# Fitting an antibody to an Imm33-like domain, one side chain at a time

A protein surface that mixes oily and polar groups poses an awkward chemical problem. A binder gains by shielding the oily parts from water, but it pays for each polar group it buries without offering a hydrogen bond in return. The site on this target, a bacterial Imm33-like domain-containing protein, was such a mixture. Its strands carried leucine, valine and tryptophan beside threonine and histidine, with loops and helices supplying the rest of the surface.

The variants below came from one antibody Fv. All structures and changes in binding were computed, and none was measured.

Target sequence: MSIELNQQECCEHYGAQYQPVEQAQLVTISKGIYEGVTPVEGVRYPSPEHMSGWWLTTDEYNGNIDSLVTVHFQHIIEKRPELALYMALPFGYRFNLGGETEHVWFDQEVANESI

Starting antibody: VH: EVQLVESGGGLVQPGGSLRLSCAASGFTFSDYYMNWVRQAPGKGLEWVGEIYPKEFGGTTHYAESVKGRFTISRDDSKNSLYLQMNSLKTEDTAVYYCARQANDEDDGYYSSRSFDPWGQGTTVTVSS VL: DIVMTQTPLSLSVTPGQPASISCKSSQSGYGIFLQLFLNWVLQKPGQSPQRLIYEVSKRASGVPDRFSGSGSGTDFTLKISRVEAEDVGVYYCMQALDDPTFGQGTKLEIK

Predicted starting complex, target first:
């Protein structure tokens, strides 16, 4: 079953529009994402064409932007496919995954950042 | 050593065409986004366009000033980047650089969208 | 297109003295991303451009630590703590958040 079908099911579950990320679009990540660390916070900001808008952070992220890197979405599919299933949610969506409780929600303040 | 060498510059009349080449060596060319950047005499730098790796569909993007007239292509088997310039204008007179989009982290997936290295440039003069 | 505005356009510095170059973006939205794609490029006399700083403050390989970048939002600064003769050239800021655009350049000269 393709990731796109599972992503569409995710978007339907949350009543959200399907907004896929292209493989070449950039995802901003903290240390720990490639290493499989949990929990992971995700936030999708409105963004220009080259960016997906997604910021993925672990508890190892201390708020220092210099510690963040950008990677192609294709590599998120390869390294963290369980996160990628949520990453077709539209701008403004947030999640916290892999902890004791999992939460996915829309944040109006995030959705308004690009304006 | 990572190296980019442009060629194909020259003198051409307005309305003419010219094809630039950029020969790459010292890295896996097929993995990298590649760019053209130009510099008019006595002026600053102006981005011309980019081309994605074939893995990402080989997509191209262009500055508005050249859109519809210039075409970027690549031949990964020859480690070569190309710029086809058509309907040339005097405003296209510049040194043309090819530039590689850098990858700066150990895992090879990081993208800063900065340019490193730059080639030595090739001069295009569009004049009657 | 995102317009990058540099000041000053020309700078004349006594060797050993500090230098500072400002770069301001026309982009008021997406400011949280601009910091990831704000770069500085140096073009020494008679040479092709070379990468100096990426991601606001990260020095390219071989760049001395007297070069430092800072900034956030739409306002960015390149500083040279003590200018040396080899630092002569034109400094460009560049954003790569969208289609790349360069500032006008700042020519650094030695007094």
């Amino acid at each position: 079953m393709s990731i796109e079908l599972n992503q569409q099911e995710c978007c339907e579950h949350y009543g959200a529009q399907y907004q896929p990320v292209e493989q070449a679009q950039l995802v901003t990540i903290s240390k720990g994402i490639y290493e499989g660390v949990t929990p992971v916070e995700g936030v999708r900001y409105p963004s220009p064409e080259h960016m997906s808008g997604w910021w993925l952070t672990t508890d190892e992220y201390n708020g220092n932007i210099d510690s963040l890197v950008t990677v192609h979405f294709q590599h998120i599919i390869e390294k963290r496919p369980e996160l990628a299933l949520y990453m077709a949610l539209p701008f403004g969506y947030r999640f916290n995954l892999g902890g004791e409780t999992e939460h996915v929600w829309f944040d109006q303040e995030v959705a308004n950042e690009s304006i | 050593e990572v190296q980019l060498v442009e060629s194909g510059g020259g003198l051409v009349q307005p309305g003419g065409s010219l094809r630039l080449s950029c020969a790459a060596s010292g890295f896996t060319f097929s993995d990298y986004y590649m760019n053209w950047v130009r510099q008019a005499p006595g002026k600053g730098l102006e981005w011309v366009g980019e081309i994605y790796p074939k893995e990402f569909g080989g997509t191209t993007h262009y500055a508005e000033s050249v859109k519809g007239r210039f075409t970027i292509s690549r031949d990964d088997s020859k480690n070569s980047l190309y710029l086809q310039m058509n309907s040339l204008k005097t405003e296209d007179t510049a040194v043309y650089y090819c530039a590689r989009q850098a990858n700066d982290e150990d895992d090879g997936y990081y993208s800063s969208r900065s340019f490193d290295p730059w080639g030595q440039g090739t001069t295009v003069t569009v004049s009657s | 297109d995102i317009v990058m505005t540099q000041t000053p356009l020309s700078l004349s510095v006594t060797p050993g003295q500090p230098a500072s170059i400002s770069c301001k973006s026309s982009q008021s939205g997406y400011g949280i991303f601009l910091q990831l794609f704000l770069n500085w490029v140096l073009q020494k006399p008679g040479q092709s451009p070379q990468r100096l700083i990426y991601e606001v403050s990260k020095r390219a390989s071989g760049v001395p630590d007297r070069f430092s970048g800072s900034g956030s939002g739409t306002d960015f600064t390149l500083k040279i703590s003590r200018v040396e003769a080899e630092d002569v050239g034109v400094y460009y800021c560049m954003q790569a958040l969208d289609d790349p655009t360069f500032g006008q350049g700042t020519k650094l000269e030695i007094k």

Residues are numbered sequentially along each chain, not by an antibody scheme, and antibody residues are labelled heavy or light. Each round was compared with the parent sequence, meaning the best design up to that point.

## Round 1: heavy Ser111Thr

Heavy Ser111Thr left predicted affinity about the same, and the parent sequence stayed. In CDR-H3, the serine had hydrogen-bonded to target Thr70, including a backbone-to-backbone link. Threonine preserved that bonding and, with its extra methyl group, reached target Leu26. Meanwhile, heavy Tyr33 lost its hydrogen bond to target His72, so the changes may have offset each other.

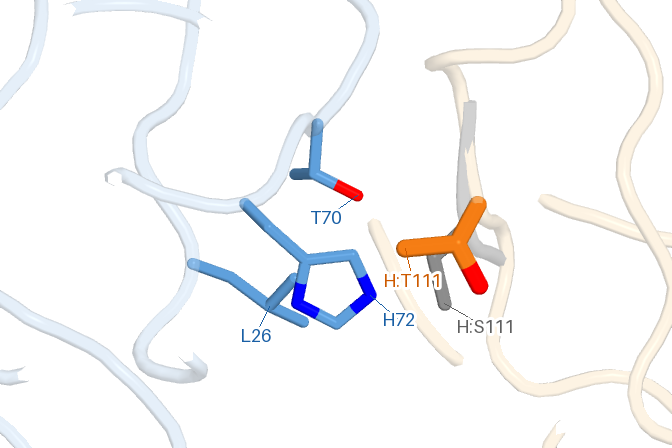
Heavy Ser111Thr, with the old side chain in gray, the new one in orange, and target Leu26, Thr70 and His72 in blue. In every panel, a dashed line is a polar contact in that particular model; the discussion ignores those that don't recur across predictions.

## Round 2: heavy Tyr33Leu and Asp107Glu

Heavy Tyr33Leu together with heavy Asp107Glu ranked lower and was dropped. The CDR-H1 tyrosine had rested against target His72 and hydrogen-bonded to it, while the CDR-H3 aspartate only grazed target Tyr34. The variant could not be placed reliably on the target, so its contacts were unknown. Leucine has neither an aromatic ring nor a hydroxyl, a plausible cost, but the two mutations could not be separated.

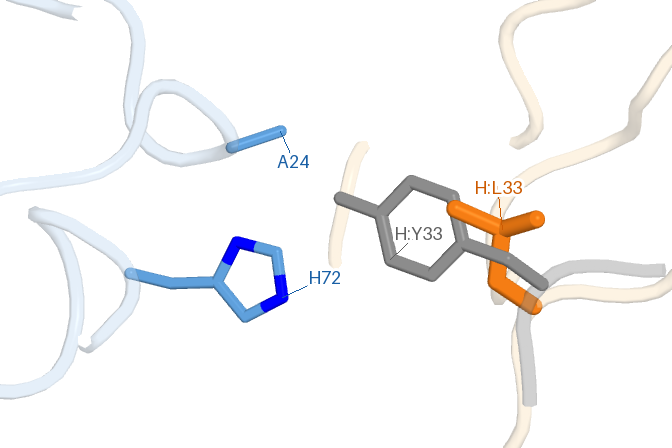
Heavy Tyr33Leu beside target Ala24 and His72.

## Round 3: heavy Arg113Lys and light Gly29Ser

Combining heavy Arg113Lys with light Gly29Ser made no clear difference to the ranking, and neither was kept. Lysine in CDR-H3 lay against target Leu26 and His50 as arginine had, offering a similarly long, positive side chain. Serine in CDR-L1, like glycine, merely brushed target Ser114. Heavy Tyr52 lost contact with target Ala24, with no evident net penalty.

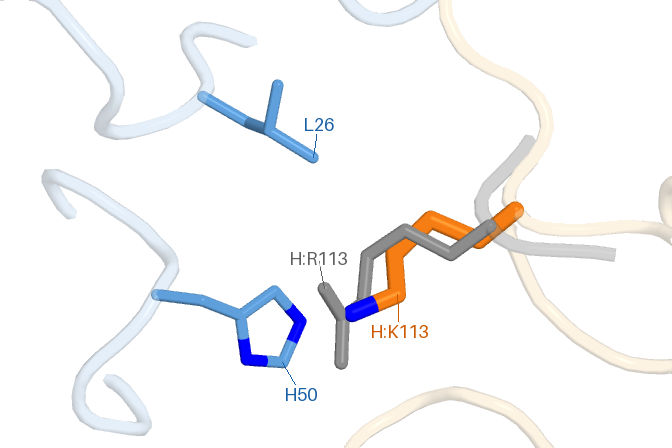
Heavy Arg113Lys with target Leu26 and His50.

## Round 4: heavy Glu50Lys and light Tyr30Leu

Heavy Glu50Lys and light Tyr30Leu produced a large predicted loss and were discarded. The CDR-L1 tyrosine had touched target Ser47, Pro48 and Ser114, whereas the CDR-H2 glutamate had no consistent target partner. No dependable model of the new complex emerged. Removing an aromatic ring from beside a proline could have mattered, as could reversing a charge in the heavy chain.

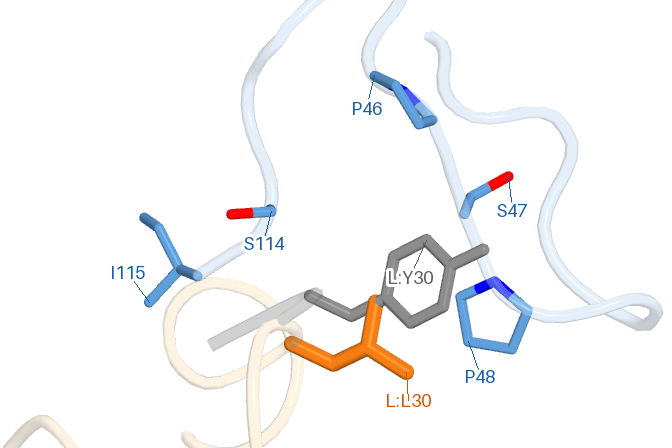
Light Tyr30Leu among target Pro46, Ser47, Pro48, Ser114 and Ile115.

## Round 5: heavy Tyr52His

With heavy Tyr52His alone, the antibody was expected to be a weaker binder, so tyrosine remained. This CDR-H2 residue had covered target Ala24. The smaller, more polar histidine may have been a poorer partner for alanine's methyl group, although the modelled complex was too uncertain to confirm that.

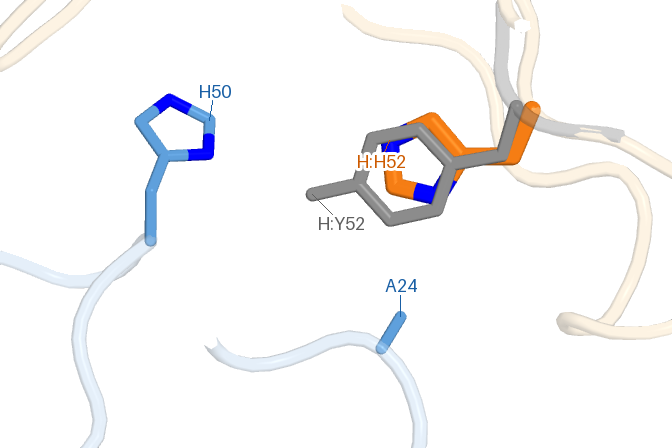
Heavy Tyr52His near target Ala24 and His50.

## Round 6: light Phe33Met

Light Phe33Met brought a large predicted gain and entered the parent sequence. In CDR-L1, phenylalanine had pressed against target Tyr45, Ser47, Met51 and Trp55. Methionine retained only Ser47 from that group, but it met Ile115, the last residue of the target sequence, and formed a backbone-to-backbone hydrogen bond with it. Neighbouring light Ile32 also bonded to the backbone of target Ile115, and light Leu36 gained contact with target Trp55.

Methionine is hydrophobic like phenylalanine, but slimmer and more flexible. It probably allowed the loop and the target's tail to settle together, so that a side-chain mutation paid off through the backbone.

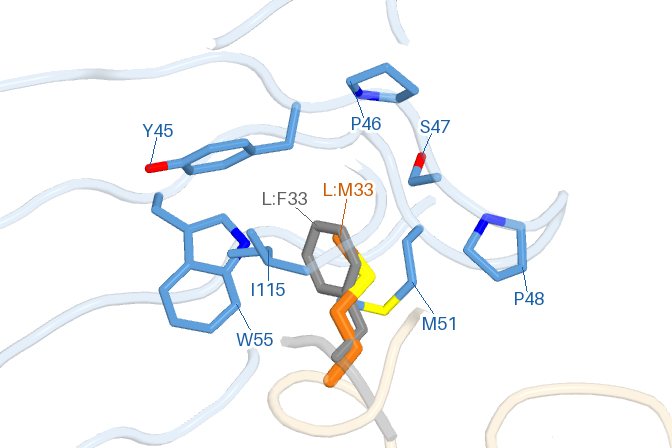
Light Phe33Met with surrounding target residues, including Tyr45, Ser47, Met51, Trp55 and Ile115.

## Round 7: heavy Glu55Asp and light Leu97Ile

After heavy Glu55Asp and light Leu97Ile, predicted affinity decreased sharply, and the parent sequence stood. The CDR-H2 glutamate had hydrogen-bonded to target Gln74, but aspartate, one methylene shorter, found no lasting partner. In CDR-L3, isoleucine touched target Pro48 just as leucine had.

Farther away, light Tyr30 let go of target Ser114, losing a backbone hydrogen bond, and light Ile32 lost its bond to target Ile115. New hydrogen bonds from heavy Glu50 and Tyr52 to target His50 apparently did not compensate. Either mutation could have driven the rearrangement.

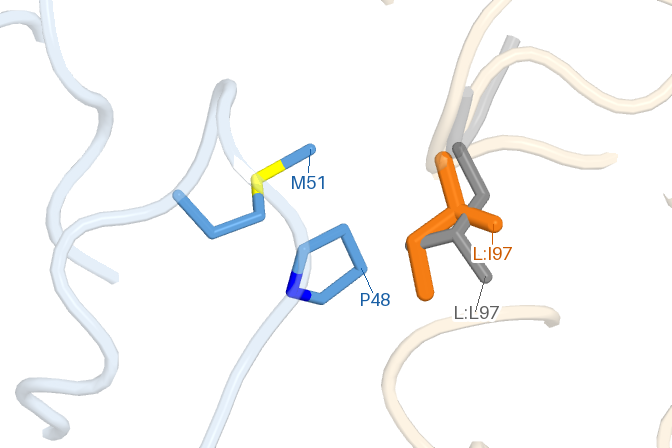
Light Leu97Ile next to target Pro48 and Met51.

## Round 8: heavy Tyr110Lys

The heavy Tyr110Lys variant ranked lower and was set aside. The CDR-H3 tyrosine had spanned target Val69 and Val71, while lysine reached only Val69. Heavy Arg113 also slipped off target Leu26, and light Leu36 and Phe37 off target Thr70. In this parent sequence, the broad ring seemed to cover the strand better than a narrow, charged chain did.

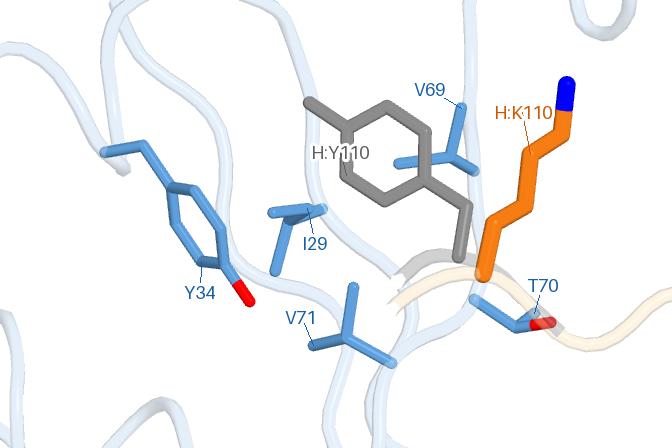
Heavy Tyr110Lys with target Ile29, Tyr34, Val69, Thr70 and Val71.

## Round 9: heavy Ser111Val and light Leu36Phe

Heavy Ser111Val and light Leu36Phe increased predicted affinity, and both were carried forward. Valine maintained the backbone hydrogen bonding to target Thr70 and added contact with target Leu26 and His72. In CDR-L1, leucine had touched target Trp55 and Thr70; phenylalanine held these and extended to Thr28, Ile65 and Leu68. Light Tyr30 picked up target Pro46, while heavy Arg113 left target Leu26.

Both mutations appeared to bury more nonpolar surface, but this round alone could not divide the credit.

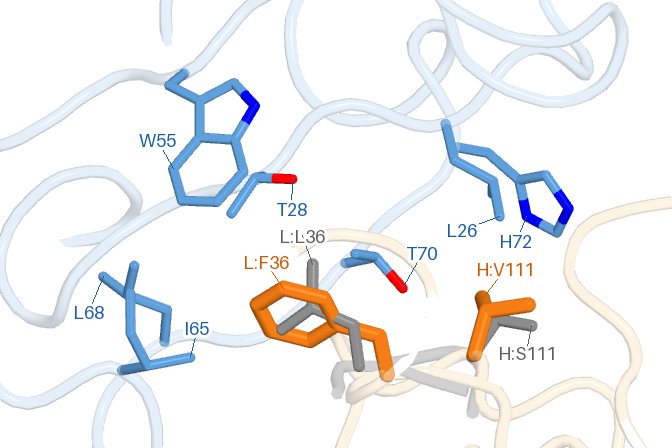
Light Leu36Phe and heavy Ser111Val against target Leu26, Thr28, Trp55, Ile65, Leu68, Thr70 and His72.

## Round 10: heavy Val111Thr

Heavy Val111Thr gave a predicted loss, so valine stayed. Threonine preserved the bonding to target Thr70 but gave up the contacts with target Leu26 and His72. Heavy Phe56 also lost target His72, light Phe36 lost target Ile65, and heavy Glu55 came close to the like-charged target Glu78. Heavy Tyr33 and Arg113 did gain contact with target Ala24 and Leu26, respectively.

Threonine has nearly valine's shape, with a hydroxyl replacing a methyl. The comparison therefore suggested a preference for a nonpolar side chain here, consistent with threonine doing no better than serine in round 1.

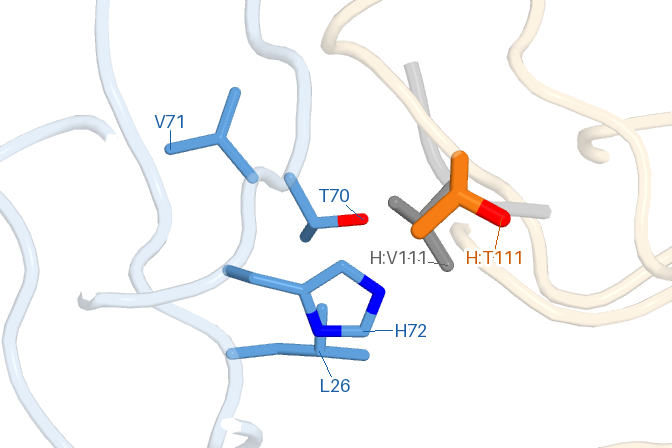
Heavy Val111Thr beside target Leu26, Thr70, Val71 and His72.

## Round 11: heavy Val111Ile and light Tyr30Asn

The variant carrying heavy Val111Ile and light Tyr30Asn was expected to be a much weaker binder and was not retained. Isoleucine reproduced valine's contacts. The tyrosine, however, had bridged target Pro46, Ser47 and Pro48 to Ser114 and Ile115, bonding to the backbone of Ser114. Asparagine replaced all this with a hydrogen bond to target Glu113.

Among other shifts, light Ile32 lost its backbone bond to target Ile115, and light Met33 traded target Ser47 for Trp55. The contacts pointed toward the missing ring as the main cost, though neither mutation was tested alone.

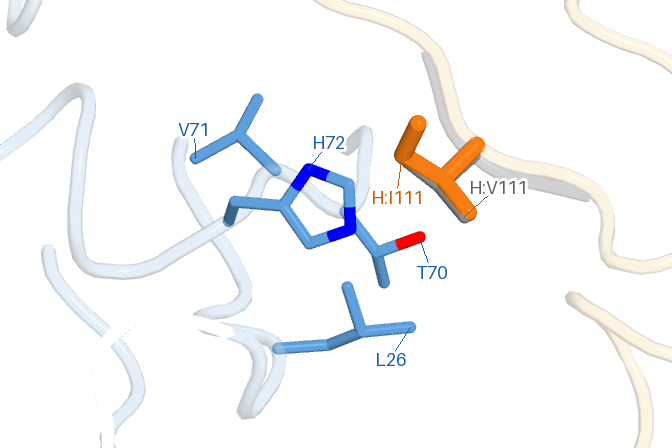
Heavy Val111Ile with target Leu26, Thr70, Val71 and His72.

## Round 12: heavy Tyr33Thr and Tyr109Met

Heavy Tyr33Thr plus heavy Tyr109Met ranked about level with the parent sequence, which was kept. Threonine gave up the hydrogen bond to target His72 and made no regular contact. In CDR-H3, methionine held the tyrosine's contact with target Tyr34 and added His75. Either the lost bond mattered little here, or the methionine made up for it.

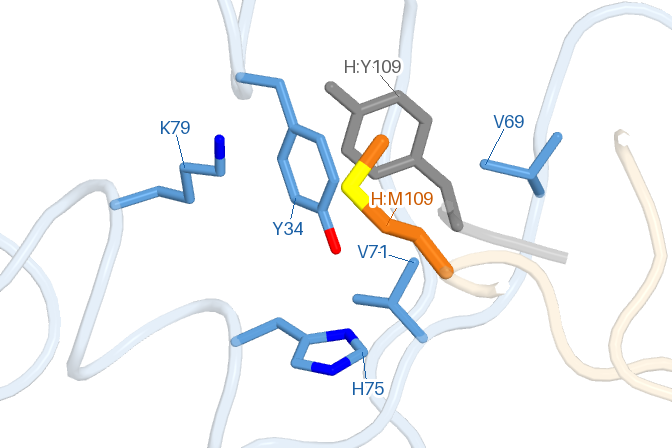
Heavy Tyr109Met among target Tyr34, Val69, Val71, His75 and Lys79.

## Round 13: light Met33Phe and Phe36Trp

Light Met33Phe and light Phe36Trp together ranked far lower and were rejected. Tryptophan touched the same target residues as the phenylalanine it replaced. At light position 33, phenylalanine contacted target Pro48, Met51 and Ile115 but lacked methionine's backbone bond to Ile115. Light Tyr30 also lost its hold on target Ser114, and light Phe37 its contact with target Thr70.

This agreed with round 6, suggesting that a rigid ring at light 33 disturbed pairing with the target's tail. Tryptophan's bulk may also have contributed.

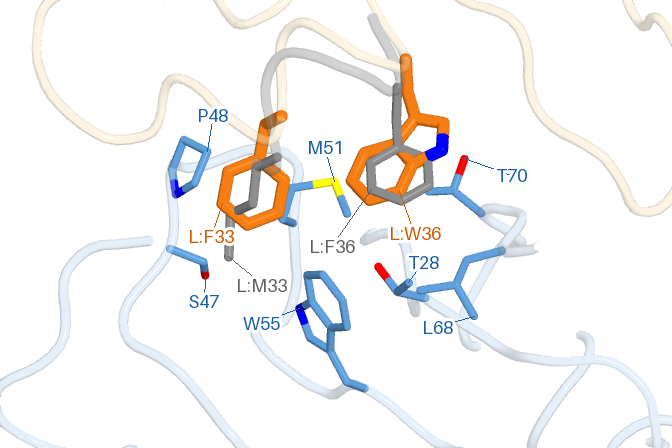
Light Phe36Trp and Met33Phe with target Thr28, Ser47, Pro48, Met51, Trp55, Leu68 and Thr70.

## Round 14: heavy Tyr110Lys

Heavy Tyr110Lys, now made in the parent sequence from round 9, left predicted affinity essentially unchanged and was not adopted. Both tyrosine and lysine touched only target Val69. Unlike in round 8, the tyrosine had no contact with target Val71 to lose, which may explain why the same mutation fared differently.

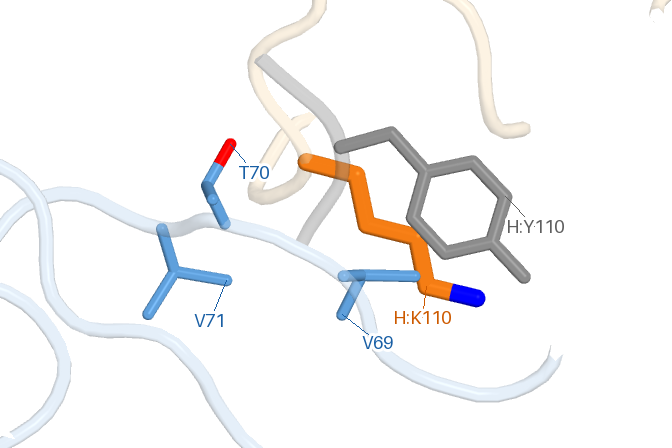
Heavy Tyr110Lys alongside target Val69, Thr70 and Val71.

## Round 15: heavy Tyr110Lys and Ser112Ile

Pairing heavy Tyr110Lys with heavy Ser112Ile gave a design that ranked higher, and both mutations joined the parent sequence. Lysine again preserved the contact with target Val69. At heavy position 112, also in CDR-H3, neither serine nor isoleucine consistently touched the target.

Since lysine alone had been neutral, the predicted gain appeared to depend on isoleucine, by itself or in concert with lysine. The contacts did not explain it. One possibility was that the branched side chain steadied the loop.

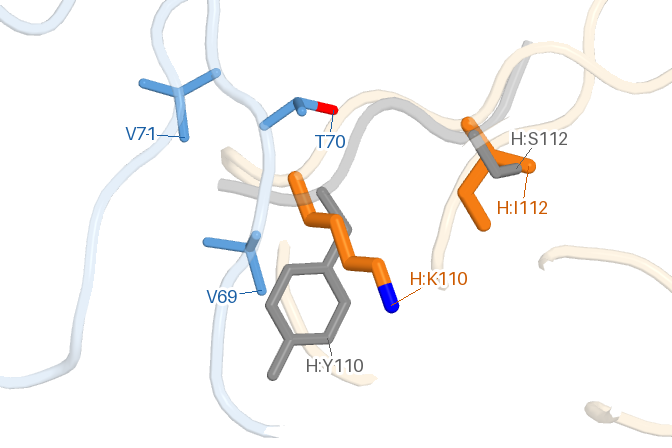
Heavy Tyr110Lys and Ser112Ile near target Val69, Thr70 and Val71.

## The resulting antibody

The round 15 design was the best overall and ranked far higher than the start, with a confidently modelled interface. It carried heavy Tyr110Lys, Ser111Val and Ser112Ile, along with light Phe33Met and Leu36Phe.

Final antibody: VH: EVQLVESGGGLVQPGGSLRLSCAASGFTFSDYYMNWVRQAPGKGLEWVGEIYPKEFGGTTHYAESVKGRFTISRDDSKNSLYLQMNSLKTEDTAVYYCARQANDEDDGYKVIRSFDPWGQGTTVTVSS VL: DIVMTQTPLSLSVTPGQPASISCKSSQSGYGIMLQFFLNWVLQKPGQSPQRLIYEVSKRASGVPDRFSGSGSGTDFTLKISRVEAEDVGVYYCMQALDDPTFGQGTKLEIK

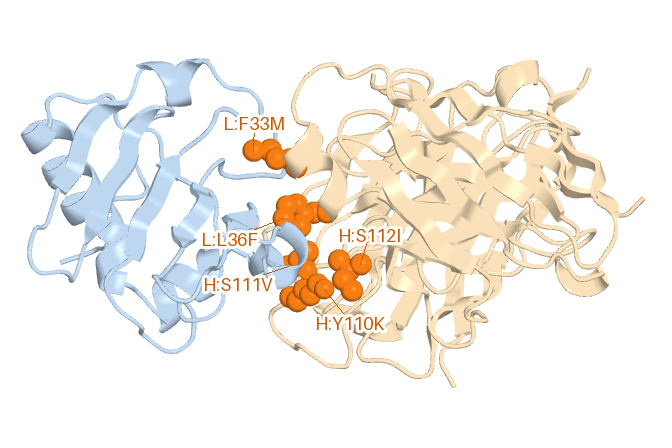
The whole final complex, with the target in pale blue, the antibody in pale orange, and side chains that differ from the start as orange spheres.

## What this target wants from a binder

In the light chain, the predictions favored a CDR-L1 that paired its backbone with target Ser114 and Ile115. Flexible methionine at light 33 had the clearest support. Paired mutations also pointed, less directly, to tyrosine at light 30 against the target's proline-containing loop, and to phenylalanine at light 36 over target Trp55, Ile65 and Leu68.

In the heavy chain, they favored nonpolar valine at 111, covering target Leu26 and His72 while its backbone bonded to Thr70. Tyrosine was preferred to histidine at heavy 52, and glutamate at heavy 55 reached target Gln74 where aspartate did not. Isoleucine at heavy 112 helped alongside lysine at 110, a position whose needs depended on the surrounding sequence.

The choices to avoid, by these predictions, were phenylalanine at light 33 and a polar side chain at heavy 111. Removing the ring at light 30, shortening heavy 55 and reversing the charge at heavy 50 were also suspect, though each came with a second mutation. Wherever a large predicted loss could be modelled reliably, backbone bonding to the target's tail had been disrupted, making that pairing the first feature to protect.